# Substitutions in a nanobody designed against 3-ketoacyl-CoA thiolase

The target was 3-ketoacyl-CoA thiolase from an Actinomycetes bacterium.

Target sequence, possibly a single domain: MTIDWLLRDTAAPSDVAPLSEYLAGSAEGKLMLPFCAACQHPLDLDQLHCDECAHQVRVWQIVEPAGRVTVSIMMNRVDARYVKQEAAYPVIEVSLNSGHRIIVSTSTVSDAPIASGTEVRLEFVQVGTQYIPRIINTAVKG

Starting nanobody, numbered sequentially along the chain: QVQLVESGGGLVQPGRSLRLSCAASGYDLEYYISAWYRQAPGKQRELVASISGNGYAYYADSVKGRFTISRDNGKNTVYLQMNSLKPEDTAVYYCNVNPRIYWGQGTQVTVSS

Here is the predicted structure of the unmutated complex.
Amino acid sequence: MTIDWLLRDTAAPSDVAPLSEYLAGSAEGKLMLPFCAACQHPLDLDQLHCDECAHQVRVWQIVEPAGRVTVSIMMNRVDARYVKQEAAYPVIEVSLNSGHRIIVSTSTVSDAPIASGTEVRLEFVQVGTQYIPRIINTAVKG
Amino acid sequence: QVQLVESGGGLVQPGRSLRLSCAASGYDLEYYISAWYRQAPGKQRELVASISGNGYAYYADSVKGRFTISRDNGKNTVYLQMNSLKPEDTAVYYCNVNPRIYWGQGTQVTVSS
Repeated sequence: MTIDWLLRDTAAPSDVAPLSEYLAGSAEGKLMLPFCAACQHPLDLDQLHCDECAHQVRVWQIVEPAGRVTVSIMMNRVDARYVKQEAAYPVIEVSLNSGHRIIVSTSTVSDAPIASGTEVRLEFVQVGTQYIPRIINTAVKG
Repeated sequence: QVQLVESGGGLVQPGRSLRLSCAASGYDLEYYISAWYRQAPGKQRELVASISGNGYAYYADSVKGRFTISRDNGKNTVYLQMNSLKPEDTAVYYCNVNPRIYWGQGTQVTVSS
């Protein structure tokens, strides 16, 4: 796993209650995401109850780190305390094959958004002592 | 390729027990949610029980205390022990691995005098 090109170590996720299983999975190269225990609906990382059946127990499972881009923008706001870049960077929503949605950037430097509908895979990069997922974008010329 | 093979269904009298098995190939059950669903004629398919990769088991209210889901990682097989069977448990029982993704072909359970 490589060091993240975008985030400074000060931006490493930590001590956020709903993220423990997610971060533990990332440290092992696994994308761990929650499902409703009662109906198995995919849940967002910060979602504490199921929006399909209201059940409040979440179970965690490895999901395939692959999906399609739904939204991609270039973020122009740069906070030097947390971001290494002085230029705009991509912020991308991926609809995973599991049914989850996740917002990530690219694993290597990028100055362009990724087109909606593009099939992508994720890999993990290091920020401080934590690991986070990023879209695999081999260094692209042009 | 993932394959799920269910077995253990049959015709039994009320109050008796059955044990369903779902043997998986191409997929290590230890890392995924496994579940049993059932569907009676004219009804929607309903979750009966599930077991997470780390062993958390969930049961529908209608089967709590009577059914037990378990997993044997060495045999890559998930089980449903069904005790104190009632006529309303009559259905086709389906194994599911990886929510909404992989399904078995189903095994018939009929509880009748």

Every structure and outcome below came from computational prediction, and no binding was measured.

## Design 1

The nanobody received valine in place of Pro99, a CDR3 residue that lay against the target's Phe35 and Gln40.

The substitution was predicted to improve binding. Val99 kept both partners and also reached the target's Gln61. In CDR1, Tyr32 lost contact with Gln61, while Tyr31 gained contact with the target's Lys30 and a backbone-to-backbone hydrogen bond with its Ile62. Valine favors an extended backbone and may have let the nanobody settle against this target strand. This became the working design.

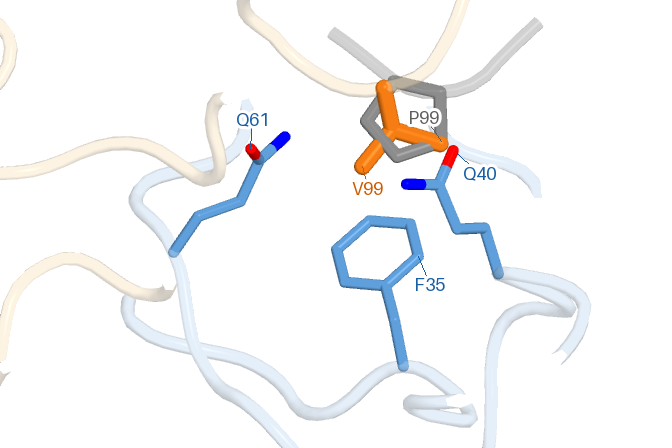
Valine in place of Pro99 near Phe35, Gln40 and Gln61, with the old side chain gray, the new one orange and target residues blue. These views use one predicted model apiece and draw its polar contacts as dashes; the text goes by what most predictions agree on, which may be fewer bonds.

## Design 2

Glutamine went in place of Tyr58, which rested on the target's Ala37 and Ala38 from CDR2, and serine in place of Val99, which met its Phe35, Gln40 and Gln61.

Predicted affinity was far lower, and no reliable binding arrangement emerged. Both substitutions traded nonpolar surface for polar groups, so either could have been responsible.

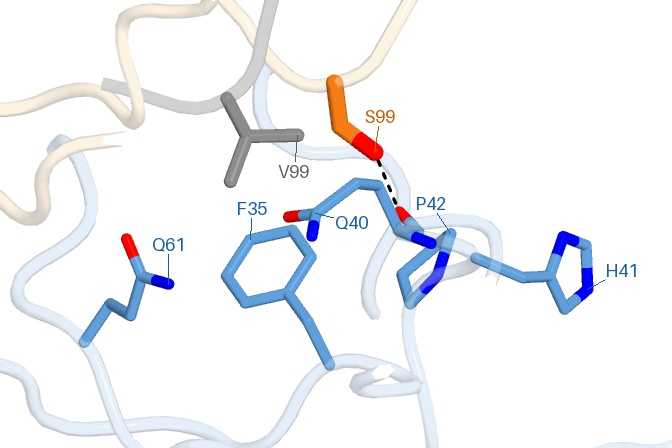
Serine in place of Val99, with the target's Phe35, Gln40 and Gln61.

## Design 3

Threonine was introduced in place of Tyr32, a neighbor of the target's Ile62.

The modelled interface deteriorated sharply. Thr32 touched the target's Gln61 instead of Ile62, and Val99 lost its contact with Gln61. Threonine was probably too short to cover Ile62 as the ring had.

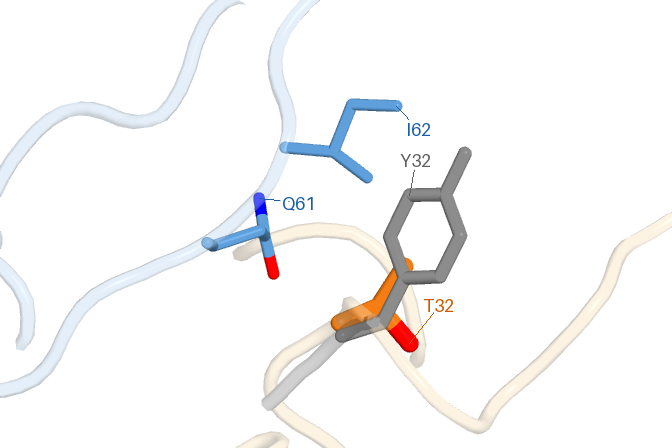
Threonine in place of Tyr32, beside the target's Gln61 and Ile62.

## Design 4

This design carried glutamate in place of Ser52, which touched the target's Val59, and asparagine in place of Tyr58, which covered its Ala37 and Ala38.

It was expected to be a much weaker binder and could not be placed with confidence. A charge beside valine and the loss of a ring over the alanines were both plausible causes.

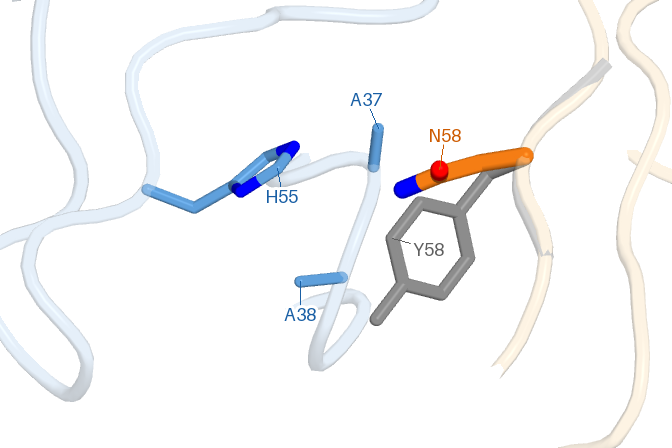
Asparagine in place of Tyr58, overlaid on the earlier pose near the target's Ala37, Ala38 and His55.

## Design 5

In CDR2, histidine stood in place of Asn54, which hydrogen-bonded to the target's Glu21, and tryptophan in place of Tyr58, the partner of its Ala37 and Ala38.

The pair was predicted to diminish binding greatly, leaving the complex poorly defined. This design alone could not distinguish a disturbed hydrogen bond from an oversized ring.

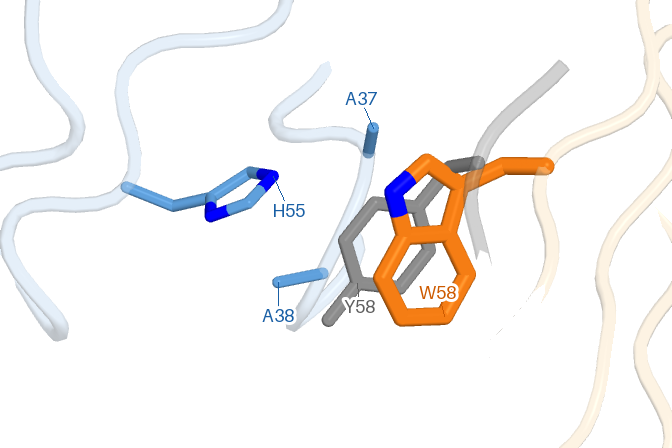
Tryptophan in place of Tyr58, with the target's Ala37, Ala38 and His55.

## Design 6

Tryptophan was put in place of Tyr32, next to the target's Ile62, and asparagine in place of Ser50, which only grazed its Ala37 and Gln40.

Predicted affinity fell steeply, and the nanobody's position became uncertain. Both side chains had grown, so crowding at either site was possible.

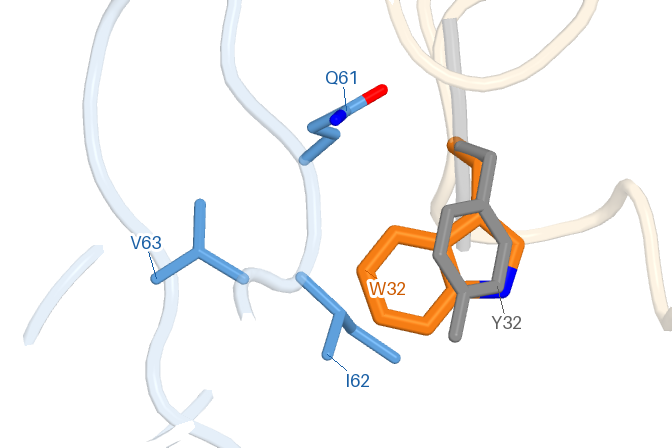
Tryptophan in place of Tyr32, overlaid on the earlier pose beside the target's Gln61, Ile62 and Val63.

## Design 7

Tryptophan in place of Tyr58, over the target's Ala37 and Ala38, was next tried alone.

It was predicted to impair binding severely, with no dependable model of the complex. This substitution was thus sufficient to account for design 5. Aromatic character was not enough, and the site probably depended on tyrosine's particular size and shape.

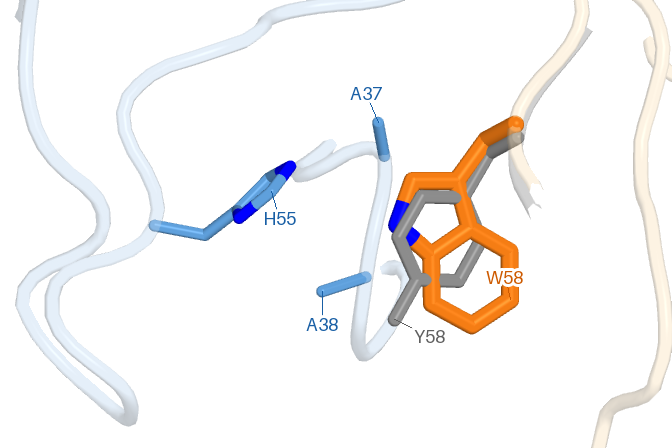
The lone substitution of tryptophan in place of Tyr58, near the target's Ala37, Ala38 and His55.

## Design 8

CDR3 received isoleucine in place of Val99, which contacted the target's Phe35, Gln40 and Gln61, and leucine in place of Arg100, which brushed its Gln40.

A much weaker binder was expected, and no convincing binding mode was found. Isoleucine may have overfilled its site, or the loop may have needed arginine's polar group.

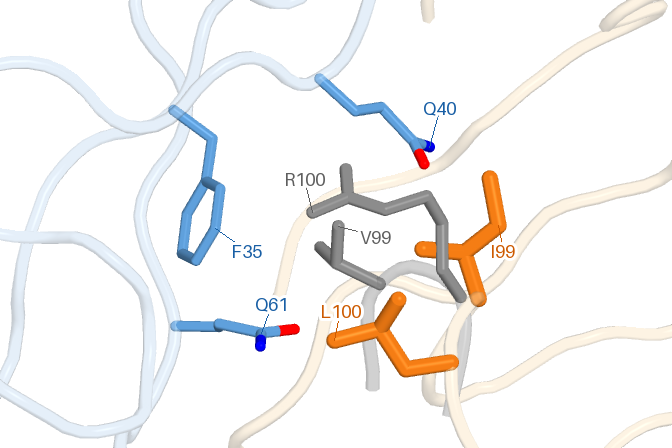
Isoleucine in place of Val99 and leucine in place of Arg100, overlaid on the earlier pose near the target's Phe35, Gln40 and Gln61.

## Design 9

CDR1 took histidine in place of Tyr31 and valine in place of Ile33. Tyr31 had touched the target's Lys30 and Ile62, with a backbone bond to the latter. Ile33 had met its Phe35, Val59, Trp60 and Gln61.

Predicted affinity was lower. His31 still touched Ile62 but lost Lys30 and the backbone bond. Val33 kept Val59 and Gln61, including a hydrogen bond from its backbone to Gln61, but lost Phe35 and Trp60. Tyr32 regained Gln61. Both smaller side chains covered less of the target, which probably explained the decline.

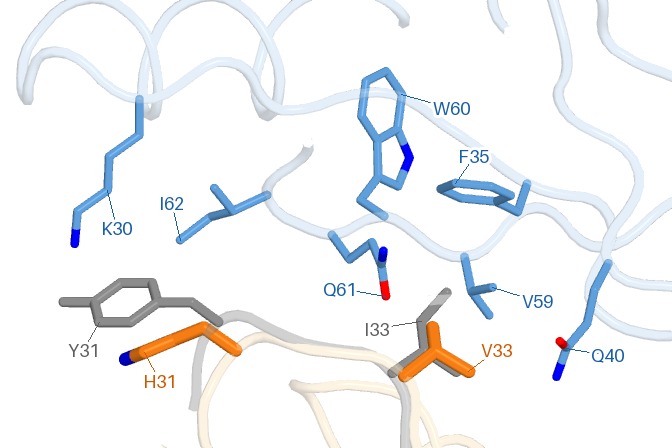
Histidine in place of Tyr31 and valine in place of Ile33, with the target's Lys30, Phe35, Val59, Trp60, Gln61 and Ile62.

## Design 10

Tryptophan went in place of Tyr31, which lay against the target's Lys30 and Ile62, and serine in place of Asn54, the hydrogen-bond partner of its Glu21.

Together they were predicted to boost binding. Trp31 preserved the old contacts and the backbone bond to Ile62, and extended to the target's Met32 and helical Glu28. Ser54 made no lasting contact, while the backbone of Val99 gained a hydrogen bond to the target's Gln61. The broader ring was a plausible source of the gain, although neither substitution was tested alone. Both joined Val99 in the working design.

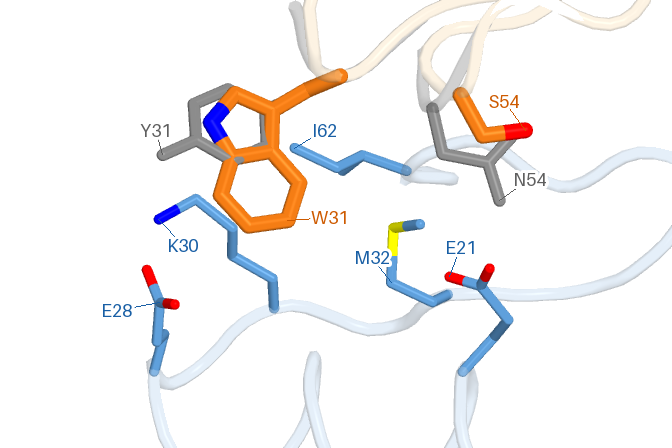
Tryptophan in place of Tyr31 and serine in place of Asn54, with the target's Glu21, Glu28, Lys30, Met32 and Ile62.

## Design 11

This design had tryptophan in place of Tyr56, a CDR2 residue lying across the target's Ala37, Val57 and Val59.

The modelled interface deteriorated greatly. Trp56 touched the same residues, so the contacts did not explain the result.

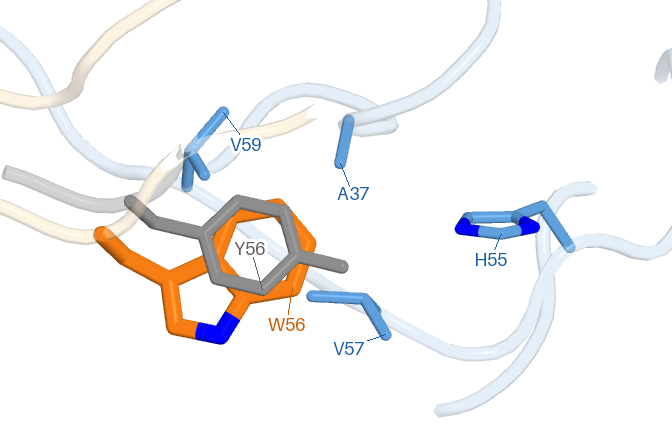
Tryptophan in place of Tyr56, near the target's Ala37, Val57 and Val59.

## Design 12

Serine was introduced in place of Tyr32, which now rested on the target's Gln61 and Ile62.

The design was expected to be a far weaker binder. Ser32 and the nanobody's Tyr27 each hydrogen-bonded to Gln61, but position 32 no longer covered Ile62, and Val99 lost its backbone bond to Gln61. As with threonine, a small polar side chain apparently could not stand in for the ring, even with new hydrogen bonds.

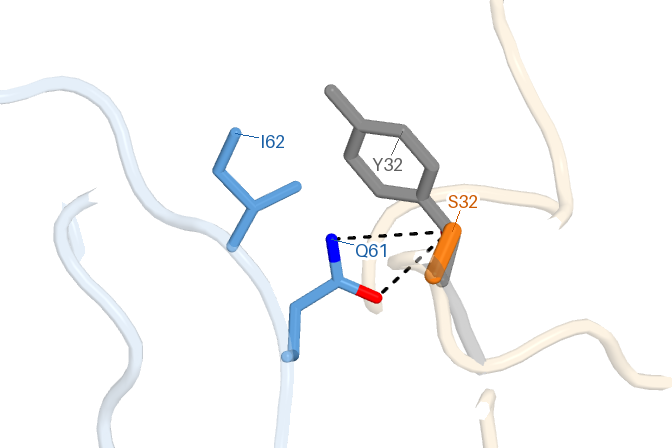
Serine in place of Tyr32, beside the target's Gln61 and Ile62.

## Design 13

Proline went in place of Ser52, beside the target's Val59, and valine in place of Tyr58, which by now contacted its His55 as well as Ala37 and Ala38.

These substitutions were predicted to impair binding heavily, and the complex was left unresolved. Proline may have distorted CDR2, or valine may have lacked tyrosine's reach.

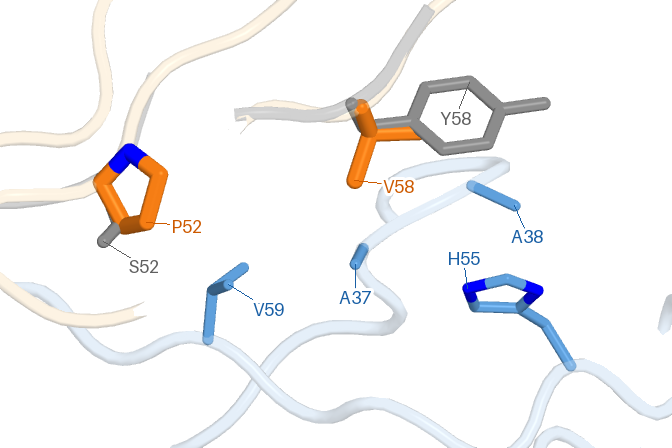
Proline in place of Ser52 and valine in place of Tyr58, overlaid on the earlier pose near the target's Ala37, Ala38, His55 and Val59.

## Design 14

The nanobody received arginine in place of Asn98, a CDR3 residue hydrogen-bonded to the target's Gln61.

Predicted affinity was much lower, with no trustworthy placement on the target. Arginine can also donate hydrogen bonds, but its length and charge probably suited this site less than a short, neutral amide did.

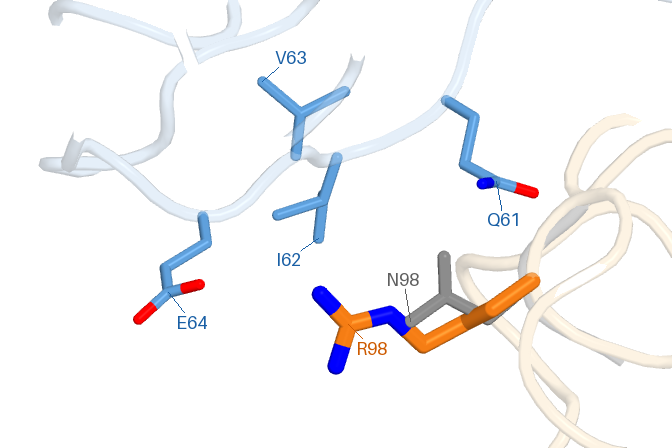
Arginine in place of Asn98, with the target's Gln61, Ile62, Val63 and Glu64.

## Design 15

Glutamine stood in place of Ile33, which touched the target's Phe35, Val59, Trp60 and Gln61, and threonine in place of Tyr58, which met its Ala37, Ala38 and His55.

The modelled interface deteriorated so far that no clear arrangement remained. Each substitution brought a polar group to a largely nonpolar patch, and their effects could not be separated.

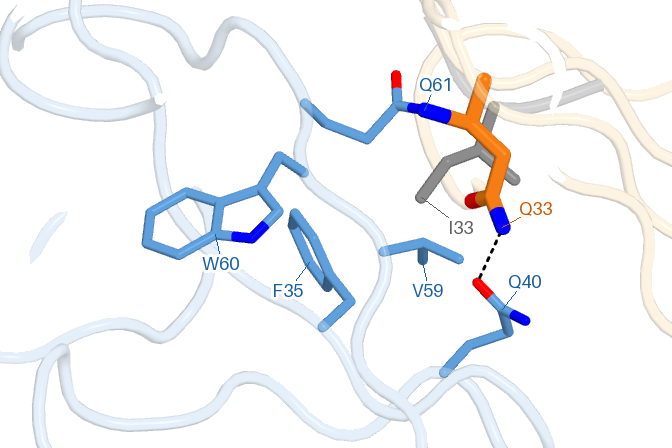
Glutamine in place of Ile33, with the target's Phe35, Val59, Trp60 and Gln61.

## Design 16

This design combined valine in place of the nanobody's Ala35, in faint contact with the target's Gln40, and threonine in place of Tyr56, which spanned the target's Ala37, Val57 and Val59.

It was predicted to diminish binding drastically and could not be positioned reliably. Added bulk near Gln40 or the loss of the ring over the valines might have been the cause.

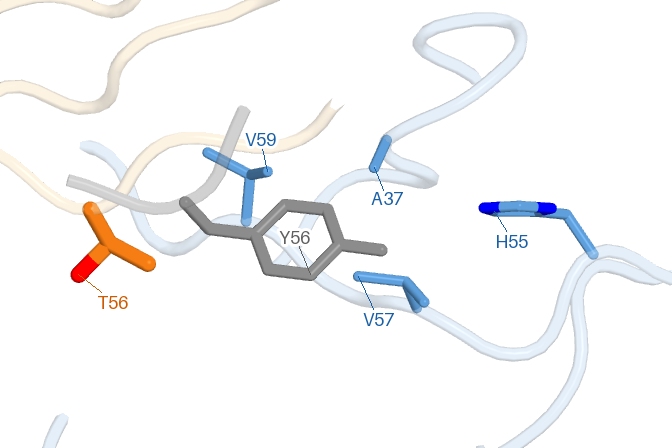
Threonine in place of Tyr56, near the target's Ala37, Val57 and Val59.

## Design 17

Proline went in place of Asn98 and tyrosine in place of Val99. Both original residues hydrogen-bonded to the target's Gln61, and Val99 also touched its Phe35 and Gln40.

Predicted affinity was far lower, and the binding mode was again uncertain. Proline cannot donate a hydrogen bond, and tyrosine may have been too large for valine's site.

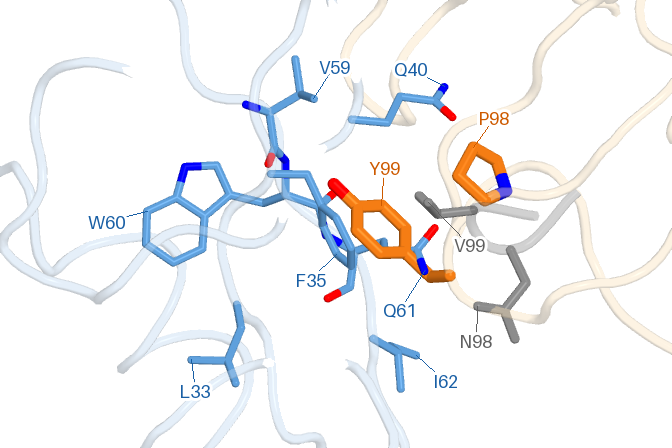
Proline in place of Asn98 and tyrosine in place of Val99, overlaid on the earlier pose near the target's Phe35, Gln40 and Gln61.

## The resulting nanobody

Design 10 was the best overall, carrying Trp31, Ser54 and Val99. It was expected to be a much stronger binder than the starting nanobody, although its interface was predicted with only moderate confidence.

Final sequence: QVQLVESGGGLVQPGRSLRLSCAASGYDLEWYISAWYRQAPGKQRELVASISGSGYAYYADSVKGRFTISRDNGKNTVYLQMNSLKPEDTAVYYCNVNVRIYWGQGTQVTVSS

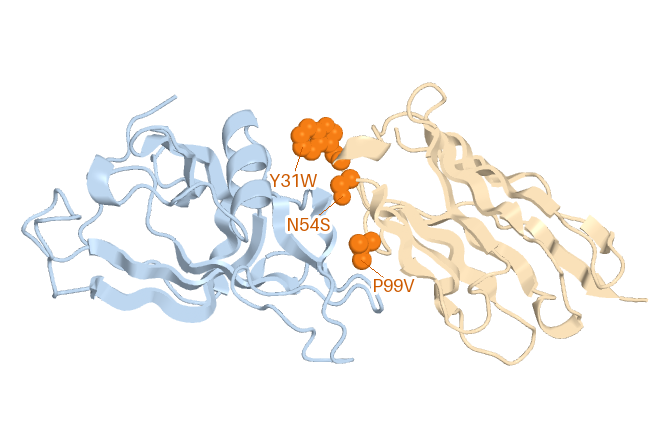
The final complex, with the target pale blue, the nanobody pale orange and side chains that differ from the start as orange spheres.

## What the predictions favored

The predictions favored close nonpolar coverage of the target's strand from Val59 to Ile62, secured by hydrogen bonds. In CDR1, that meant a broad ring at position 31 reaching the target's Glu28, Lys30 and Met32, tyrosine at 32 over its Ile62, and isoleucine at 33 against its Phe35 and Trp60. In CDR3, it meant a short amide at 98 and a compact, branched valine at 99, both bonded to the target's Gln61.

In CDR2, tyrosines at 56 and 58 covered the target's Ala37, Ala38, His55, Val57 and Val59, with a small serine at 52 alongside. The nanobody's Tyr37 and Arg100 hydrogen-bonded to the target's Gln40, whereas the bond from position 54 to Glu21 appeared dispensable.

The clearest substitutions to avoid, each predicted to impair binding on its own, were serine or threonine at 32, tryptophan at 56 or 58, and arginine at 98. A larger ring accompanied a predicted gain only at position 31, where it reached additional target surface.